# Side-chain edits in a minibinder for a Streptomyces ANTAR domain-containing protein

The target was an ANTAR domain-containing protein from Streptomyces.

Target sequence: MTSEASERRAVQEPYEAELSKTRLEDENLQLKQAVLSHATVDQAIGVIVALGGLAPGRSWDVLREVSQRTNIKLRHVAELIIDWAQTGDLPRDIREELESRLRQAKCRVGGGNGAP

Starting binder sequence: PTIAERLDWIVRILDRQIENTRNGKLSLTAAKYILYFIDALIEKLEAQGSSPEVRYFLRARRSQQRRLRALIAEMAA

The predicted pose of the binder on its target:
Amino acid sequence: MTSEASERRAVQEPYEAELSKTRLEDENLQLKQAVLSHATVDQAIGVIVALGGLAPGRSWDVLREVSQRTNIKLRHVAELIIDWAQTGDLPRDIREELESRLRQAKCRVGGGNGAP
Amino acid sequence: PTIAERLDWIVRILDRQIENTRNGKLSLTAAKYILYFIDALIEKLEAQGSSPEVRYFLRARRSQQRRLRALIAEMAA
């Protein structure tokens, strides 16, 4: 009696424990991916705020429009912009669209080309 | 090119925006977004290893991070 109940319980508990562990691991991965996705976009908005002195909402619009105009996923555009801030390398299409959106979003001040 | 040469324009922009934060020319929300950018730079530098050049540039970014965090905390108080 106890033997059969214990056997059934033991089999059920490892199975349920393994399912719970797998579920937690999936949820953890999903949370990490959601955090990384939001953090990456927020970081790219930060680049745009820094470059343009724009309000965060306006900076979000710039990022979204660059993604739409280039047909590149928003997260990927954000990753490229963050990498550009470190490397100086940004695909021409994205760089030109970003510069165009920034130019439209801010007043231009006379003062040369900004070359080194 | 060195890390410093690749990121020189970013250093100037970040110092300018930290000063603008101090002078009240940037909102609290905008300052928090610039902090996200600084955090990203630190993360990327930490991933590049521990050469003397990387450590030097990382120290500079951490200094900017500390200064901006202090300003944000003051503005939020």

All structures and effects were computed rather than measured, with designs compared by their predicted interfaces.

## Step 1: A30Y/A40N

A30Y/A40N scored far below the starting binder, which served as the first reference. In binder helix 2, A30 had rested against target P56 and A40 against target Q43. The variant could not be placed reliably on the target. Larger side chains may have crowded a close fit at either site.

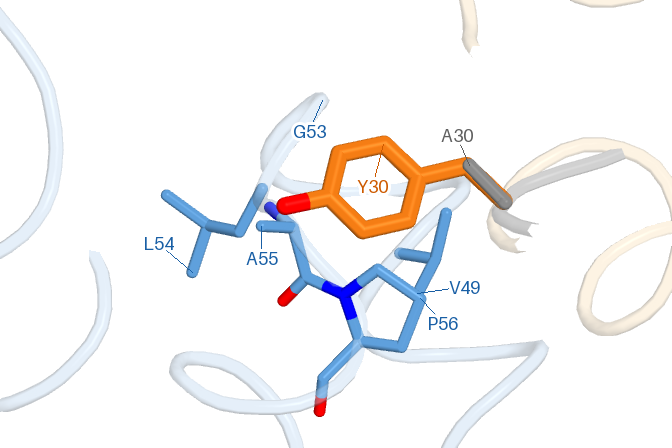
A30Y near target V49 and P56, with the old side chain in gray, the new one in orange and target residues in blue. In every panel, a dashed line is a polar contact in that particular model; some don't hold up in repeat predictions, and the text doesn't count them.

## Step 2: R6S/Q17I

The calculation strongly disfavored R6S/Q17I. In binder helix 1, R6 had only grazed target T87, whereas Q17 had hydrogen-bonded to the backbone of target A50. An isoleucine side chain cannot make that bond, a plausible cost, although no dependable complex emerged and R6S may have contributed.

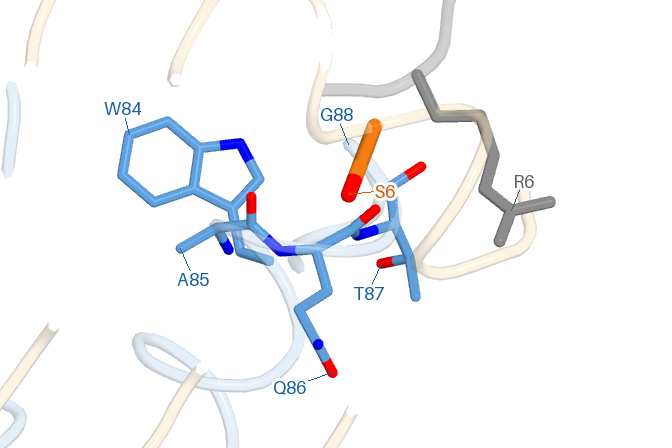
R6S beside target W84 through G88.

## Step 3: Q17K/Y33F

Q17K/Y33F ranked much lower than the reference. Binder Y33 had lain against target D42, I45 and P56, and phenylalanine kept its ring but removed the hydroxyl. Lysine could in principle have replaced the hydrogen bond from binder Q17 to target A50, though with different geometry. The variant's placement was uncertain, and the old contacts did not settle which edit mattered.

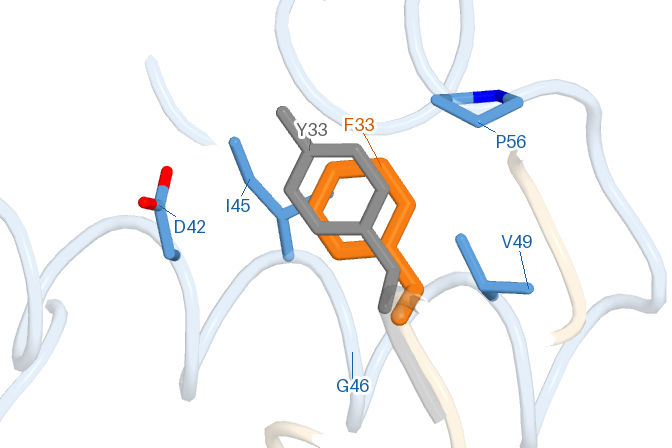
Y33F with target D42, I45 and P56.

## Step 4: Q17R/T29E

Q17R/T29E was predicted to be beneficial and became the reference. Binder R17 kept the hydrogen bond to the backbone of target A50, added one to that of L51 and reached G53. Arginine's long side chain ends in several donors, well suited to neighboring backbone carbonyls. Binder E29 met target P56 as threonine had. The visible change thus lay at position 17, but neither edit was tested alone.

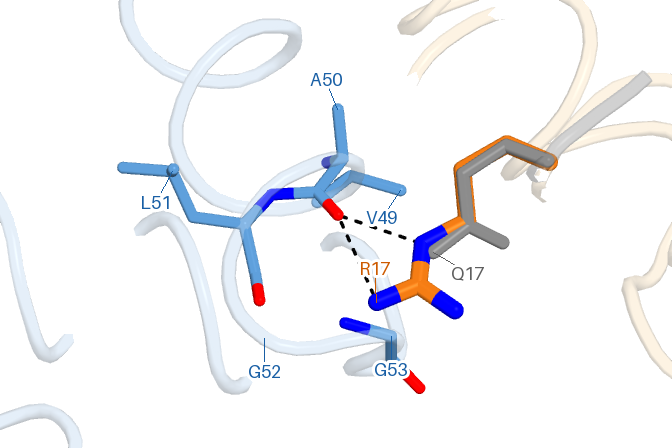
Q17R alongside target A50, L51 and G53.

## Step 5: L26R/L45F

L26R/L45F fell far below the new reference. Binder L26, in a loop, had leaned on target G53, while L45 in helix 2 had made only glancing contact with target Q86. No credible bound arrangement was found. Added charge in the loop or bulk on the helix may have disturbed the binder, but these modest contacts explained little.

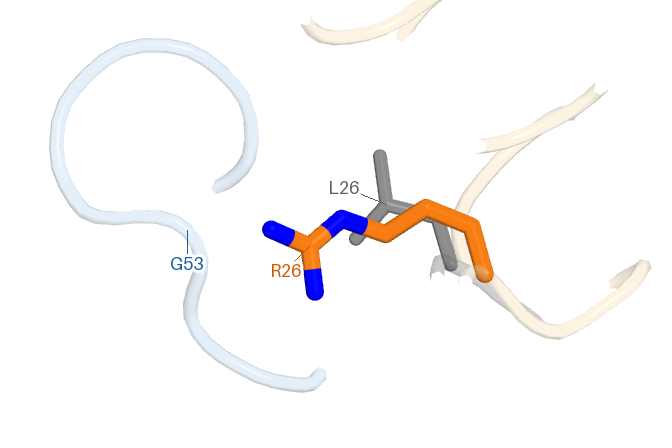
L26R next to target G53.

## Step 6: Y33V/I34S

Y33V/I34S was predicted to be highly deleterious. Binder Y33 had covered target D42, I45 and P56, and binder I34 had adjoined target V49 and A50. Both replacements were smaller, and serine was also polar. They probably left this largely nonpolar patch poorly covered, though the modelled complex was too uncertain to show it.

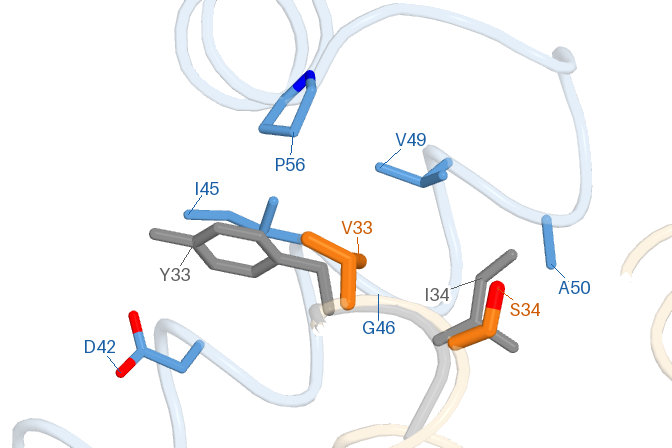
Y33V/I34S facing target D42, I45, V49, A50 and P56.

## Step 7: R17N/V54T

R17N/V54T was predicted to be roughly neutral and was not carried forward. Binder N17 retained the hydrogen bond to the backbone of target A50 but gave up the contacts with L51 and G53. Binder position 54, in helix 3, had no persistent target contact in either form. Unless the edits offset each other, arginine's extra reach apparently mattered little.

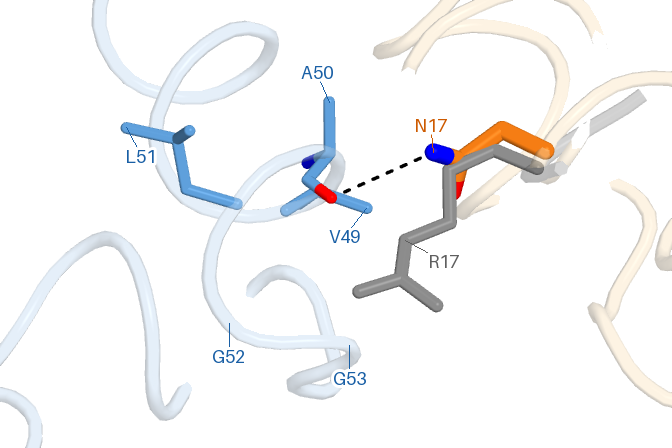
R17N near target A50, L51 and G53.

## Step 8: F37D/A40V

F37D/A40V was heavily disfavored. The ring of binder F37 had spanned target G46, V47, A50 and A85, a nonpolar surface offering little compensation for burying a charged aspartate. Valine also added a branched side chain where binder A40 had met target Q43. Either could explain why the variant had no well-defined position on the target.

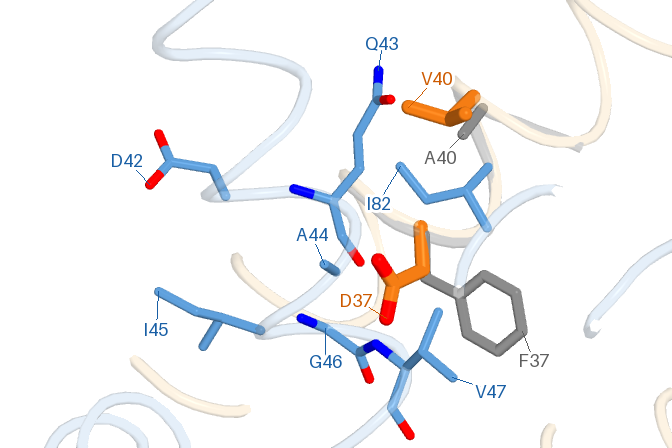
F37D/A40V opposite target Q43, G46 and V47.

## Step 9: R17L/A40N

With R17L/A40N, the design ranked far lower. Leucine lacked the donors through which binder R17 had engaged the backbone of target A50 and L51, and asparagine enlarged the binder residue facing target Q43. Lost hydrogen bonding and crowding were both plausible, but there was no trustworthy structure to distinguish them.

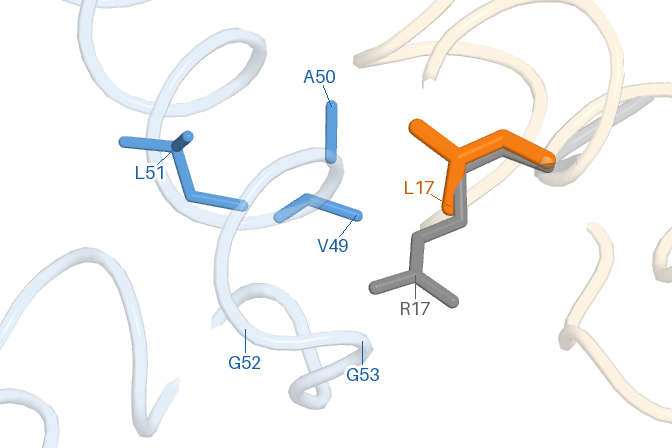
R17L beside target V49 through G53.

## Step 10: R17L/L41V

R17L/L41V also scored far below the reference. The hydrogen-bonding group at binder position 17 was again removed, while binder L41, which had sat against target A85 and Q86, became shorter and less suited to a helix. The binding geometry remained unresolved. The repeated result cast suspicion on R17L without isolating it.

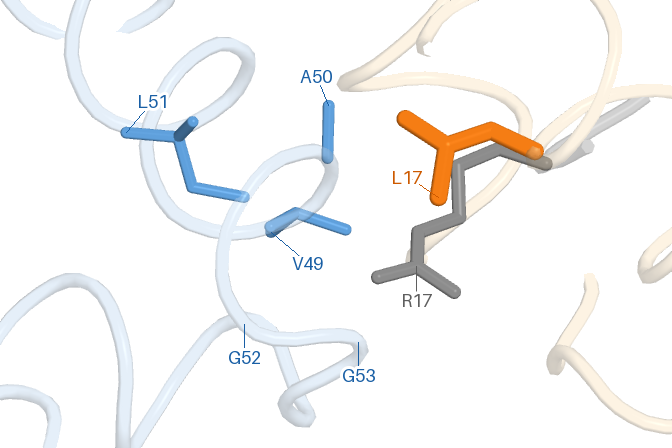
R17L with target A50, L51 and G53.

## Step 11: W9I/A30M

The calculation ranked W9I/A30M much lower. Binder W9 had laid its broad ring against target L51 and W84, a surface that isoleucine would cover less fully. Methionine may have been too long for the space between binder position 30 and target P56, echoing A30Y. No reliable complex was obtained to check either inference.

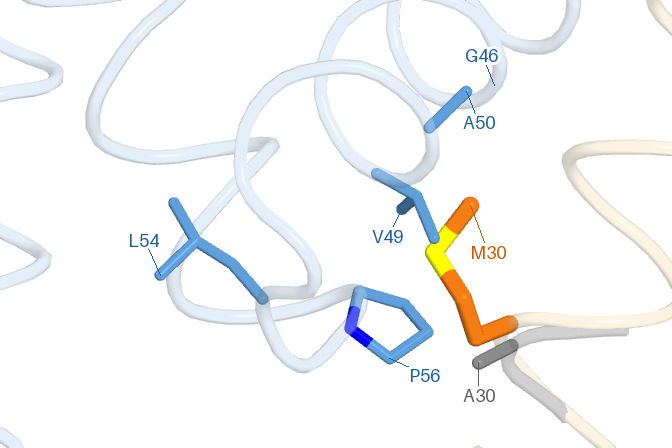
A30M near target V49, L54 and P56.

## Step 12: Y36R/F37S

A large deleterious effect was predicted for Y36R/F37S. Binder Y36 had contacted target D42 and Q43, next to binder F37 on the patch around target G46 and V47. Although arginine might have paired with D42, the variant found no convincing placement. The result suggested that a possible charge pair could not make up for losing both rings.

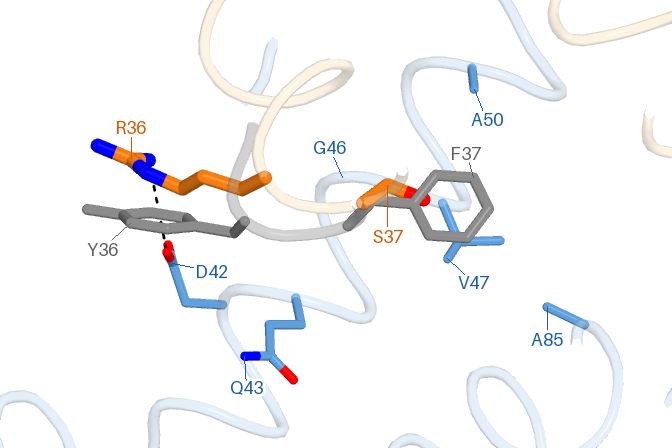
Y36R/F37S with target D42, Q43, G46 and V47.

## Step 13: D39F/E43Q

D39F/E43Q was strongly favored by the calculation and became the reference. Binder D39 had made no lasting target contact, and F39 only brushed target Q43. Binder position 43 touched that same residue lightly before and after. Elsewhere, binder R6 settled against target A85 and gained hydrogen bonds to the backbone of W84 and A85. Binder I10 and I13 lost contact with target A85 and A50, respectively, and binder R17 lost its bond to target L51.

Removing two negative charges may have eased the approach to a surface bearing target D42 and D83. The light local contacts did not themselves explain so large a gain, and neither edit could be credited alone.

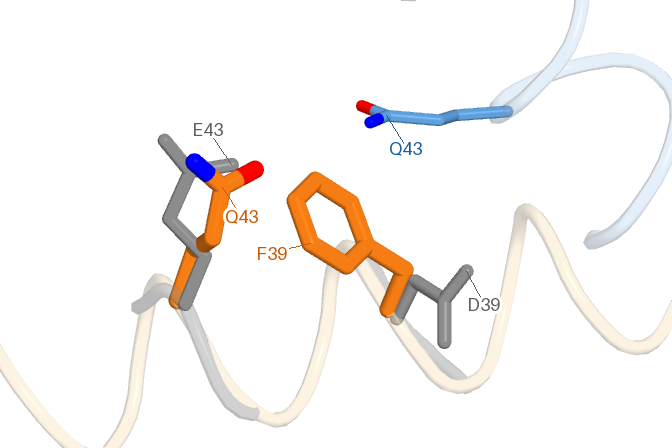
The binder edits D39F/E43Q beside target Q43.

## Step 14: R61F/R69E

R61F/R69E scored above the reference and replaced it. Neither position in binder helix 3 consistently touched the target before or after, and binder L7 lost its contact with target Q86. The contacts therefore left the gain unexplained, although an indirect effect on the binder's fold or charge was possible.

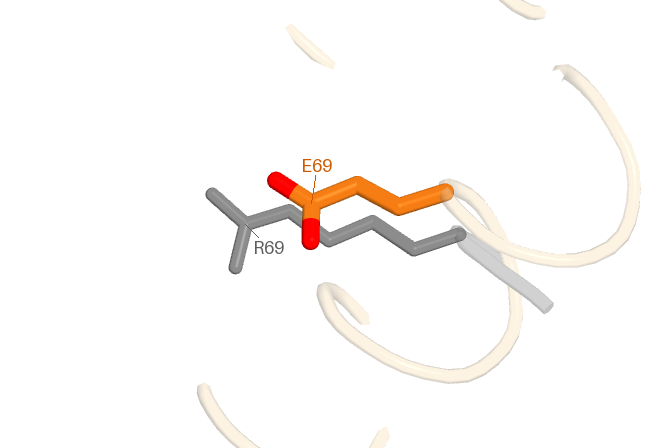
R69E, with no target residue near enough to be drawn.

## Step 15: L14K/R17I

L14K/R17I ranked far lower than the updated reference. Binder K14 lost leucine's faint contact with target A50, and I17 merely skimmed A50 where arginine had bonded to its backbone. The binder also shifted, and its R6 lost both the hydrogen bonds to target W84 and A85 and its contact with T87. This was consistent with position 17 helping to hold helix 1 in place, though the new charge at position 14 could also have moved it.

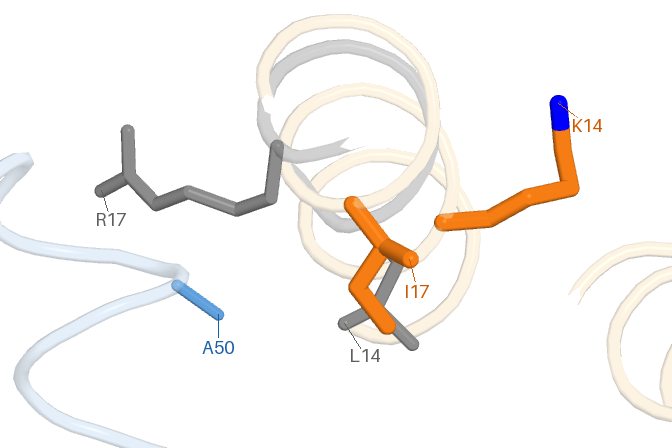
L14K/R17I around target A50.

## Step 16: A40R/K44L

A40R/K44L was sharply disfavored. Binder K44 had formed a salt bridge with target D83 and rested on Q86. Leucine could not preserve that charge pair, and arginine demanded far more room than binder A40 had occupied against target Q43. Both may have contributed, but the predicted complex was too doubtful to interpret.

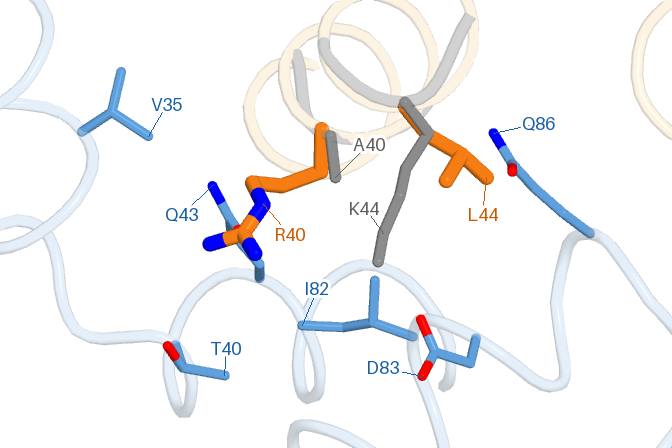
A40R/K44L facing target Q43, D83 and Q86.

## The design carrying Q17R/T29E/D39F/E43Q/R61F/R69E

The best design was the reference from step 14, which also carried the edits of steps 4 and 13. It ranked far above the starting binder, and its interface was predicted with confidence.

Final binder sequence: PTIAERLDWIVRILDRRIENTRNGKLSLEAAKYILYFIFALIQKLEAQGSSPEVRYFLRAFRSQQRRLEALIAEMAA

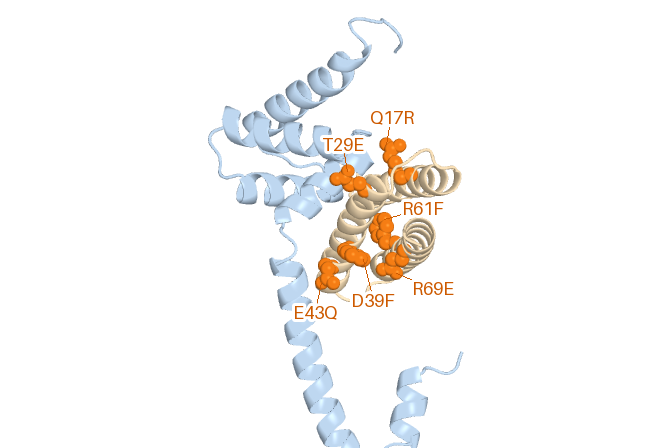
The final complex, with the target in pale blue, the binder in pale orange and side chains that differ from the start as orange spheres.

## What the target wanted from a binder

The predictions favored large aromatic and aliphatic side chains along binder helix 2. Y33, I34, Y36 and F37 covered the target helix from D42 to L51, with L41 against target Q86. Small alanines were retained at binder positions 30 and 40, opposite target P56 and Q43, as was the positive charge of K44 opposite target D83.

On binder helix 1, the favored design set nonpolar W9 and I13 against target L51, flanked by hydrogen-bond donors. Binder R6 engaged the backbone of target W84 and A85, and binder position 17 engaged that of A50, a bond that glutamine, arginine and asparagine each made. The calculation also preferred uncharged F39 and Q43 on the binder to the original acidic pair.

Because all edits came in pairs, the cautions for individual binder positions remained inferences. The predictions argued against enlarging A30 or A40, stripping the interface of its aromatic rings, making I34 or F37 polar, removing the charge of K44, and placing leucine, isoleucine or possibly lysine at position 17.